Nanobody variants against a pyridoxamine 5'-phosphate oxidase N-terminal domain-containing protein

The starting design was a 123-residue nanobody modelled with all three CDR loops against its target, a pyridoxamine 5'-phosphate oxidase N-terminal domain-containing protein. All structures and binding outcomes here were computed, not measured. Numbering is sequential along each chain and follows no antibody scheme.

Target: MTVIPETHRDLLEKPSIWHVATVGPNGEPQVSPVWADYDGTHIRFPHKIGRQKWRNLNRNNQVALSATDPENPERYLEIRGALVEWETEGAVEFLDQMAKKYWGQDEFPREHVGRLEDRITAVVKAEYCTTMG

Starting design: EVQLVESGGGVVQPGGSLRLSCAASGFPVKYAILYWYRQAAGIERELIASIINEKYINYVDSVKGRFTISRDNSENTMYLQMNSLRAEDTGLYYCAAQEFIDDDDGSRFVDYWGQGTLVTVSS

Structure prediction before any mutation:
Amino acid sequence: MTVIPETHRDLLEKPSIWHVATVGPNGEPQVSPVWADYDGTHIRFPHKIGRQKWRNLNRNNQVALSATDPENPERYLEIRGALVEWETEGAVEFLDQMAKKYWGQDEFPREHVGRLEDRITAVVKAEYCTTMG
Amino acid sequence: EVQLVESGGGVVQPGGSLRLSCAASGFPVKYAILYWYRQAAGIERELIASIINEKYINYVDSVKGRFTISRDNSENTMYLQMNSLRAEDTGLYYCAAQEFIDDDDGSRFVDYWGQGTLVTVSS
């Protein structure tokens, strides 16, 4: 059963910019923007092996995500949850899906993919949400 | 070097029309969220229109139905068509862009701003 309220699920369908917070080795917060999508069960965002969120989430799987509505900046959804999996299969295909969602382009630029073996997708389970608007 | 250069501002009578252009260099507009802002004298800069892709276009209520934001990816340029202009539309108009970059150095958003073009609606 998802904890994401029906009133704000559209923010996961829109090209919302999600700010993802993770916890570093000394408890320090790190937050930065990602693209994200939701399949009705899990939230996914693209990433790469070796980046800070990958290191943080492997150590402490607690994660928070927040986005304002791209059509109304006073409306927002915050999601708190945990990383449950890194998916390696289909990571570039997921990037292409995200380029379609966010840019209306069929493919993510191949010159920006980098090393294929480093591309992964974070899979997040939502545990708690807050909303405004 | 990234540049956004506005053009098309000028003096117009109430009820008139202007088309603003914003030519981009140094990044492709198709990979960016594009914005128009305006600033009247003594007031903070306000967002008036945005376009993420052709599906998600937004306007503030005061310009909705009168202004149209668009872009031409092949010319690397965005536009603001302004119709039915009013005295309160007078101000400095800025284009802006937010580019998403995801390369070997990481993912990040970078903001770019134009220097503005003046629109004066006077009778």

In CDR1, Tyr31 lay against target Trp103 and Pro109, and its backbone hydrogen-bonded to that tryptophan. In CDR2, Asn53 hydrogen-bonded to the backbone of target Lys101, while Ile52 and Tyr56 covered target Pro15. CDR3 set Phe100 and Phe109 on hydrophobic surface and formed salt bridges from Asp102 to target Arg51 and Arg119, and from Asp104 to target Lys48. Each mutant was built on and compared with the best design so far, called the working design.

The first mutant combined I33A and N58Y, and the predicted consequence for binding was a gain. Binder position 33 made no stable contact before or after. Tyr58 rested on target Glu71 as asparagine had, perhaps covering it better with its ring, and Tyr31 picked up target Gln105. Either replacement could have been responsible, and both were carried forward.

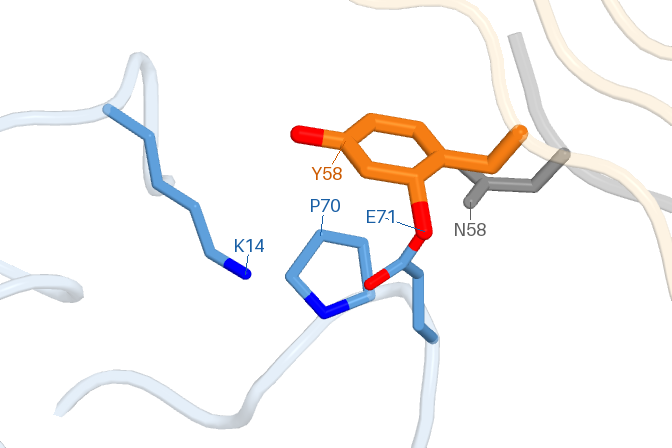
N58Y beside target Lys14, Pro70 and Glu71, with the old side chain gray, the new one orange and target residues blue. The close-ups each come from a single predicted structure, whose polar contacts are dashed; the text follows the consensus of the predictions, so the two can differ.

The verdict on Y31D, I52E and Y58H was greatly reduced predicted binding. No reliable pose emerged. Tyr31 and Ile52 had covered target Trp103, Pro109 and Pro15, largely nonpolar surfaces where carboxylates would plausibly be costly to bury. The working design stayed as it was.

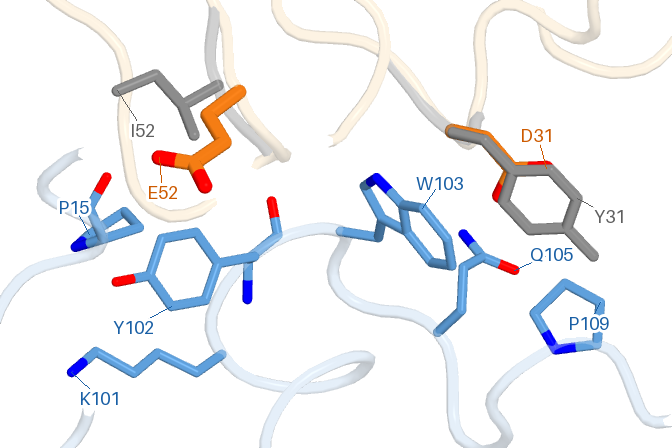
Y31D and I52E overlaid on the earlier pose, with target Pro15, Trp103 and Pro109.

D105G was flagged as probably tighter than the working design in the prediction. Neither residue held a lasting contact with the target, so the contacts offered no explanation. Glycine may have eased a turn in CDR3 or reduced repulsion within its run of aspartates. Gly105 joined the working design.

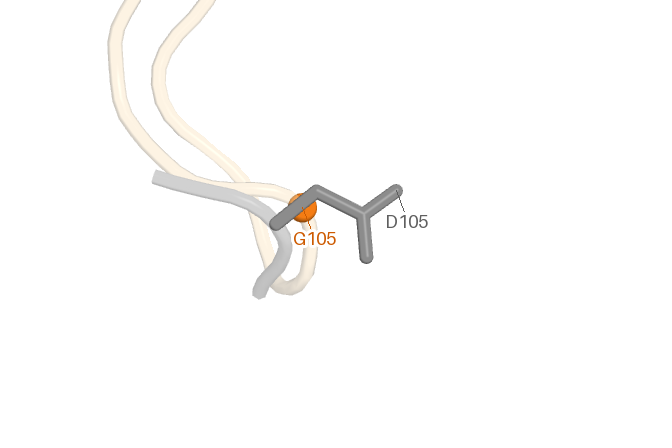
D105G, with no target residue near enough to draw.

N53V with D103L was annotated as a much worse predicted binder. The complex could not be placed with confidence. Valine lacks the amide through which Asn53 had bonded to the target Lys101 backbone, and leucine removed a negative charge near target Arg51. Either loss might have sufficed.

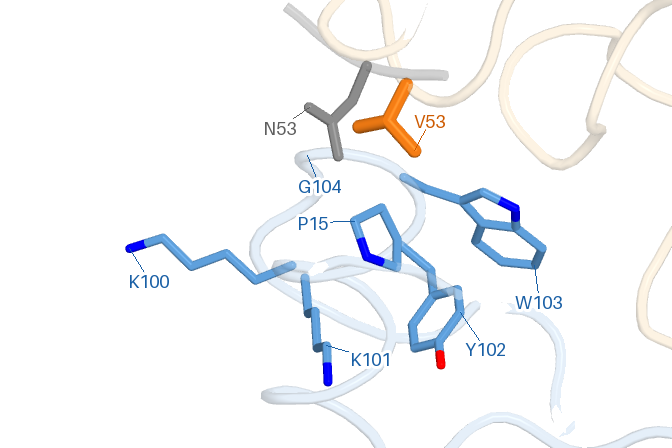
N53V near target Lys101, Tyr102 and Trp103.

The N53S mutant was predicted to engage the target far less strongly than the working design did. This lone replacement left no dependable pose. Serine is polar but shorter, and probably could not both reach the target Lys101 backbone and lean on target Trp103.

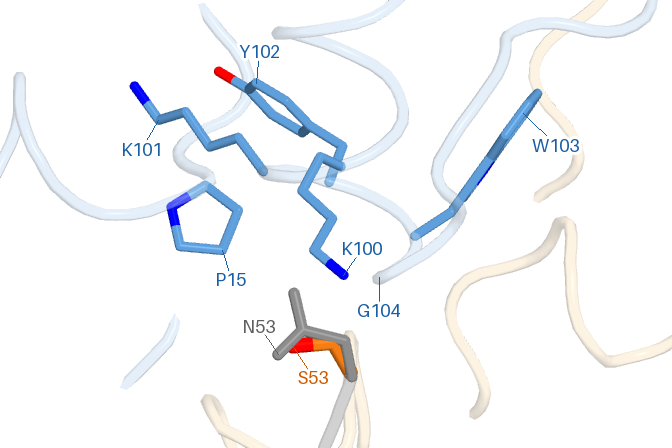
N53S near target Lys101, Tyr102 and Trp103.

For K30R with D104E, the computed consequence was a large loss of binding. Lys30 had touched target Gln105, and Asp104 had paired with target Lys48. Both charges were conserved, yet the pose became uncertain, suggesting that length or shape mattered at one or both sites.

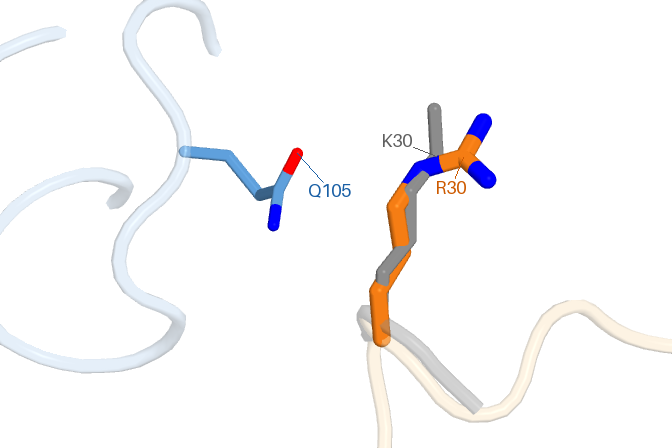
K30R beside target Gln105.

The verdict on D102I, D103E and S107T was sharply reduced predicted binding. No convincing complex formed. Isoleucine could not replace the salt bridges from Asp102 to target Arg51 and Arg119, a likely cost, although none of the three replacements was tested separately.

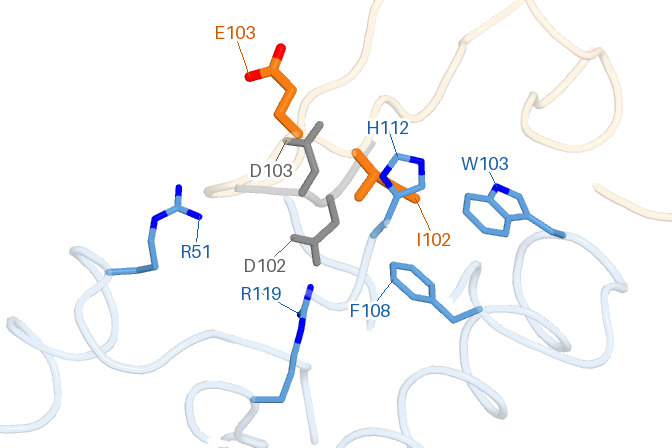
D102I and D103E among target Arg51, Phe108, His112 and Arg119.

Y31W, Y58N and G106W were flagged by the prediction as probably much looser than the working design. The placement was unresolved. Tryptophan at binder position 31 may have crowded target Trp103 and Pro109, and at 106 it may have strained the loop where glycine had grazed target Arg51. The ring on target Glu71 was also gone.

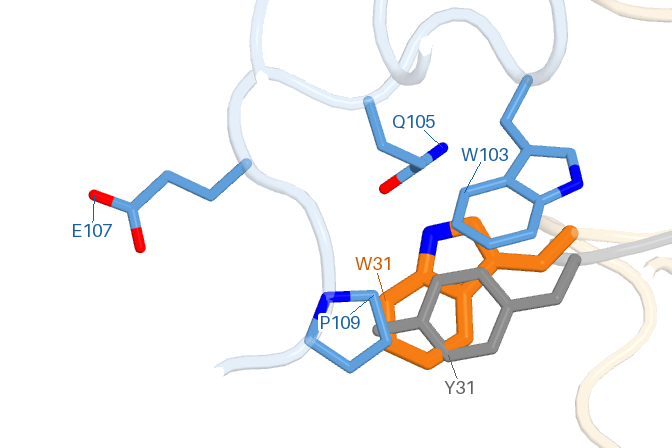
Y31W overlaid on the earlier pose, with target Trp103, Gln105 and Pro109.

D102Y with D103N went down as a far worse predicted binder. It yielded no trustworthy pose. Two negative charges had been removed beside target Arg51 and Arg119, which presumably left this basic patch poorly matched.

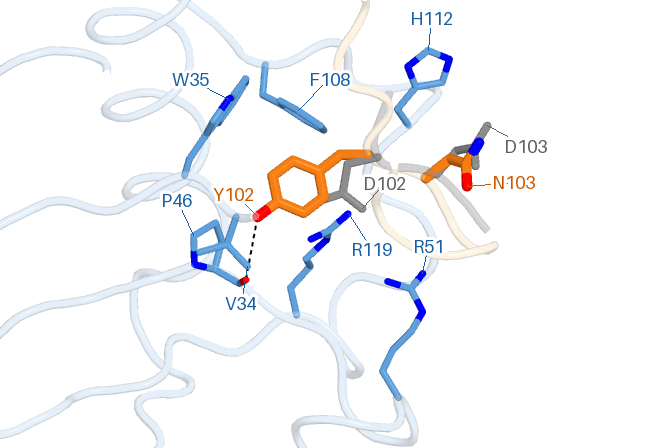
D102Y and D103N among target Arg51, Phe108, His112 and Arg119.

The mutant carrying K30S, Y31S and G106A was modelled as engaging the target much more weakly than the working design. Its orientation was uncertain. Two short serines probably could not cover target Trp103, Gln105 and Pro109 as Lys30 and Tyr31 had, and alanine may have constrained CDR3.

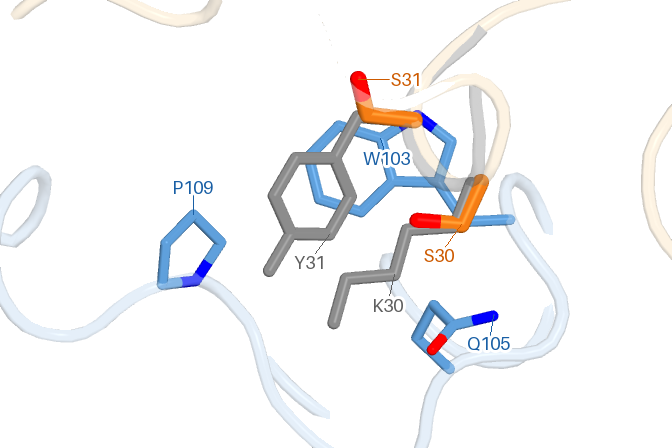
Y31S and K30S overlaid on the earlier pose, with target Trp103, Gln105 and Pro109.

Y31W with F100L brought a large predicted loss in complex formation. Both original rings had touched target Trp103, and Phe100 also met target Trp35. Enlarging one and shrinking the other may have spoiled that fit, but there was no reliable pose to check.

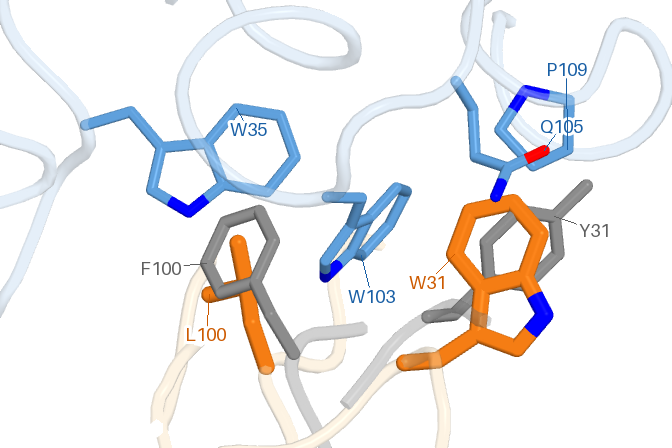
Y31W and F100L with target Trp35, Trp103 and Pro109.

For N53D with F100W, the verdict was much weaker predicted binding. The model settled on no clear arrangement. Aspartate lacks the hydrogen-bond donor that Asn53 probably offered the target backbone, and tryptophan may have been too large beside target Trp35.

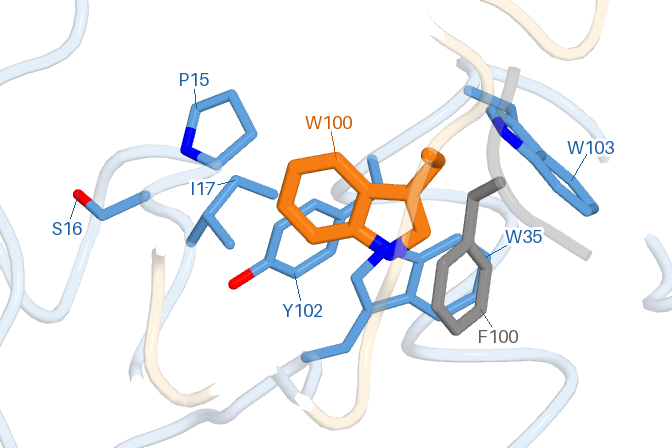
F100W overlaid on the earlier pose, with target Ile17, Trp35 and Trp103.

D102Y with F109L was flagged in the modelling as probably far looser than the working design. No credible pose remained. Tyrosine removed the charge that had paired with target Arg51 and Arg119, the likelier problem, since leucine preserved hydrophobic character opposite target Ile17 and Pro33.

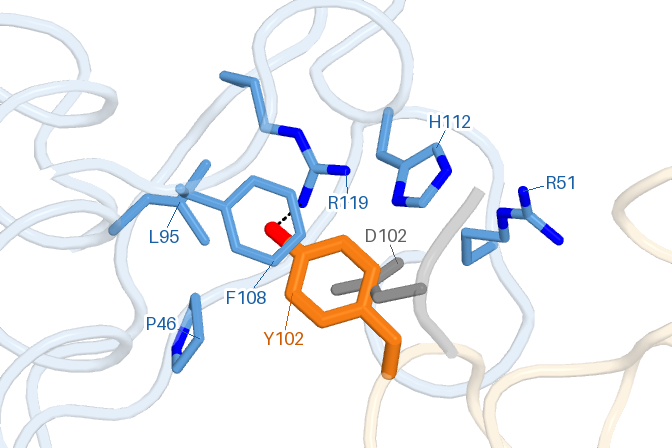
D102Y among target Arg51, Phe108 and Arg119.

Y31R, A33S and F109L were annotated as giving a much better predicted binder. Arg31 kept the backbone hydrogen bond to target Trp103, still lay against that residue and target Pro109, and added a salt bridge to target Glu111. Leu109 covered target Ile17 and Pro33 as phenylalanine had, while Ser33 made no stable contact. Elsewhere, Phe100 traded target Trp103 for target Pro33 and Val34, Ser107 gained a hydrogen bond to the target Pro33 backbone, and binder Arg71 lost one to the target Trp103 backbone. The new salt bridge was a plausible contributor, though no replacement was isolated. All three entered the working design.

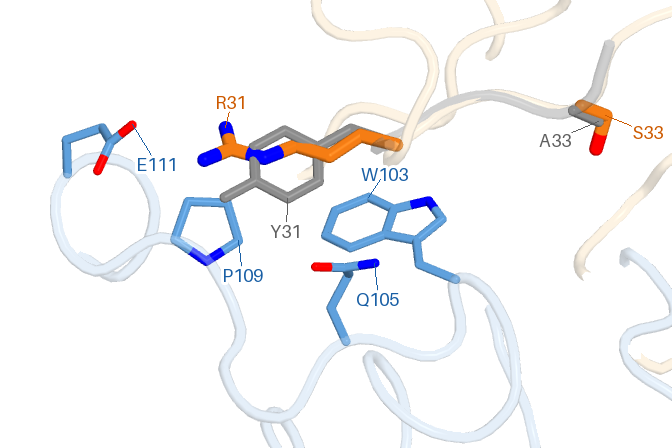
Y31R and A33S with target Trp103, Pro109 and Glu111.

The Y58R, D103M and S107D mutant was expected to engage the target far less strongly than the working design. It could not be positioned reliably. It gave up the ring on target Glu71, an acid near target Arg51 and the hydroxyl bonded to the target Pro33 backbone, any of which could have mattered.

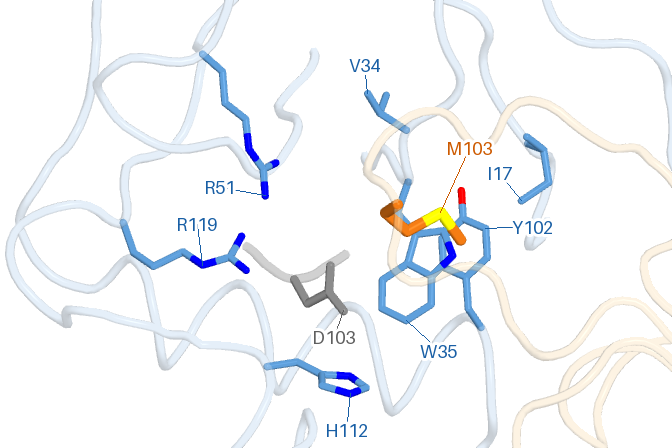
D103M overlaid on the earlier pose, with target Arg51, His112 and Arg119.

The predicted consequence of D103N alone was a large loss of binding. Asp103 had touched target His112 and bonded through its own backbone to target Arg51. Asparagine could in principle do both, yet no firm pose survived, which pointed to a need for the negative charge.

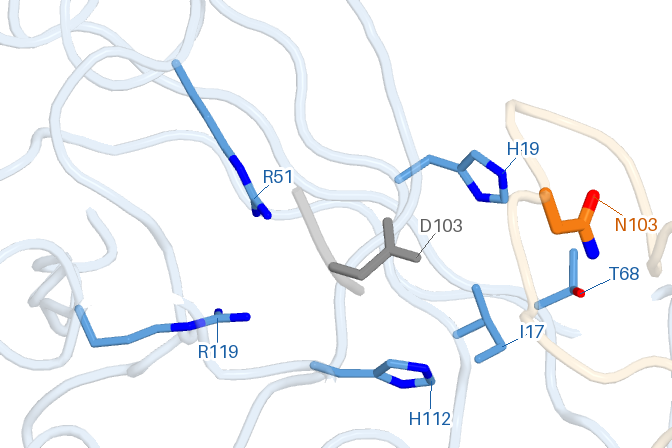
D103N overlaid on the earlier pose, with target Arg51, His112 and Arg119.

The verdict on Y56Q, G106Y and R108Y was greatly reduced predicted binding. Gln56 lost the tyrosine's contacts with target Lys14 and Pro15, and neither new tyrosine found a steady partner. The salt bridge from Arg31 to target Glu111 also disappeared, as did hydrogen bonds from Asn53 to target Tyr102 and from Asp102 to target Arg119, suggesting a shift across the interface.

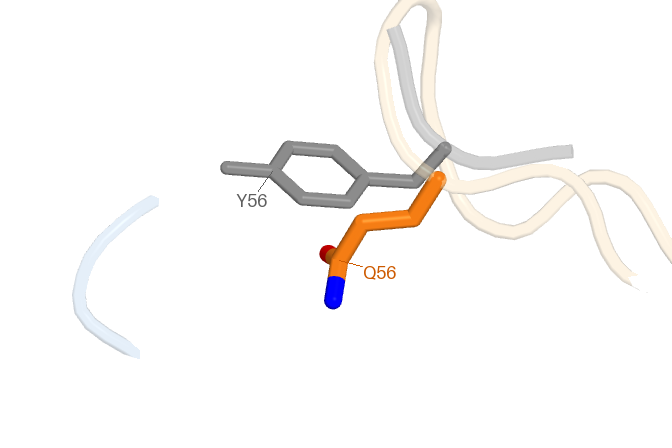
Y56Q with the old binder overlaid on the new pose and no target residue near enough to draw.

The R31K mutant was predicted to engage the target much less strongly than the working design did. Its pose was indeterminate despite the conserved charge. Lysine is shorter and lacks the flat group that arginine and tyrosine share, so it may have fitted target Trp103 and Pro109 poorly while falling short of target Glu111.

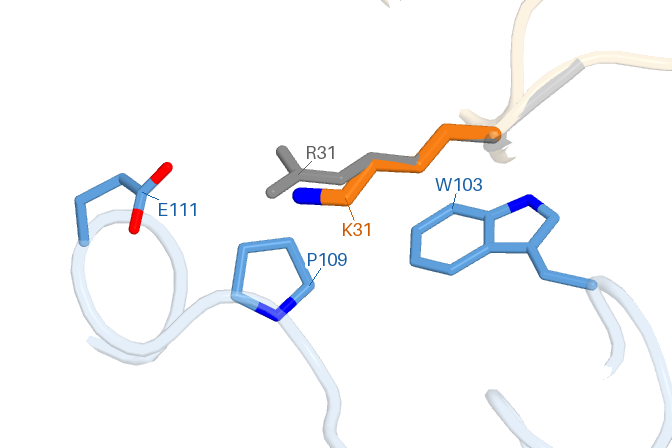
R31K overlaid on the earlier pose, with target Trp103, Pro109 and Glu111.

The best design overall carried Y31R, I33S, N58Y, D105G and F109L relative to the start. It had a confidently modelled interface and far better predicted binding.

Final design: EVQLVESGGGVVQPGGSLRLSCAASGFPVKRASLYWYRQAAGIERELIASIINEKYIYYVDSVKGRFTISRDNSENTMYLQMNSLRAEDTGLYYCAAQEFIDDDGGSRLVDYWGQGTLVTVSS

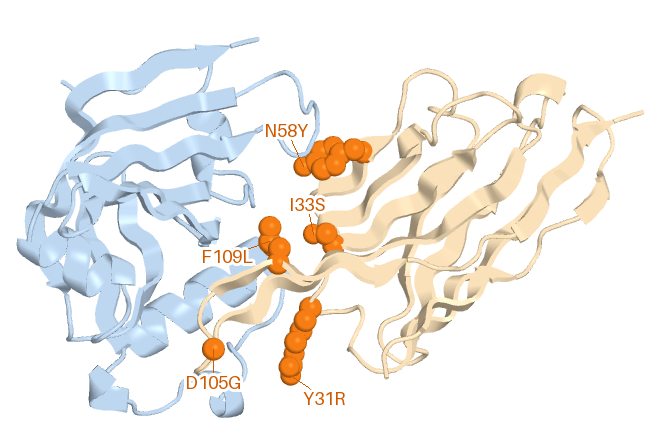
The final complex, with the target pale blue, the binder pale orange and side chains differing from the start as orange spheres.

The predictions favored an acidic CDR3, with Asp102, Asp103 and Asp104 facing target Lys48, Arg51 and Arg119. They favored arginine at binder position 31, spanning target Trp103, Pro109 and Glu111, and asparagine at 53 for bonding to the target backbone. Around these, the preferred design placed hydrophobic Phe100 and Leu109 over target Ile17 and Pro33 to Trp35, the Ser107 hydroxyl at the target Pro33 backbone, Ile52 and Tyr56 on target Pro15, and Tyr58 on target Glu71, with glycine at 105. The clearest replacements to avoid were R31K, N53S and D103N, each seemingly mild and each predicted to be very costly alone. Removing the charge at binder position 102, or adding bulk at 106, was also disfavored, though only tested alongside other replacements.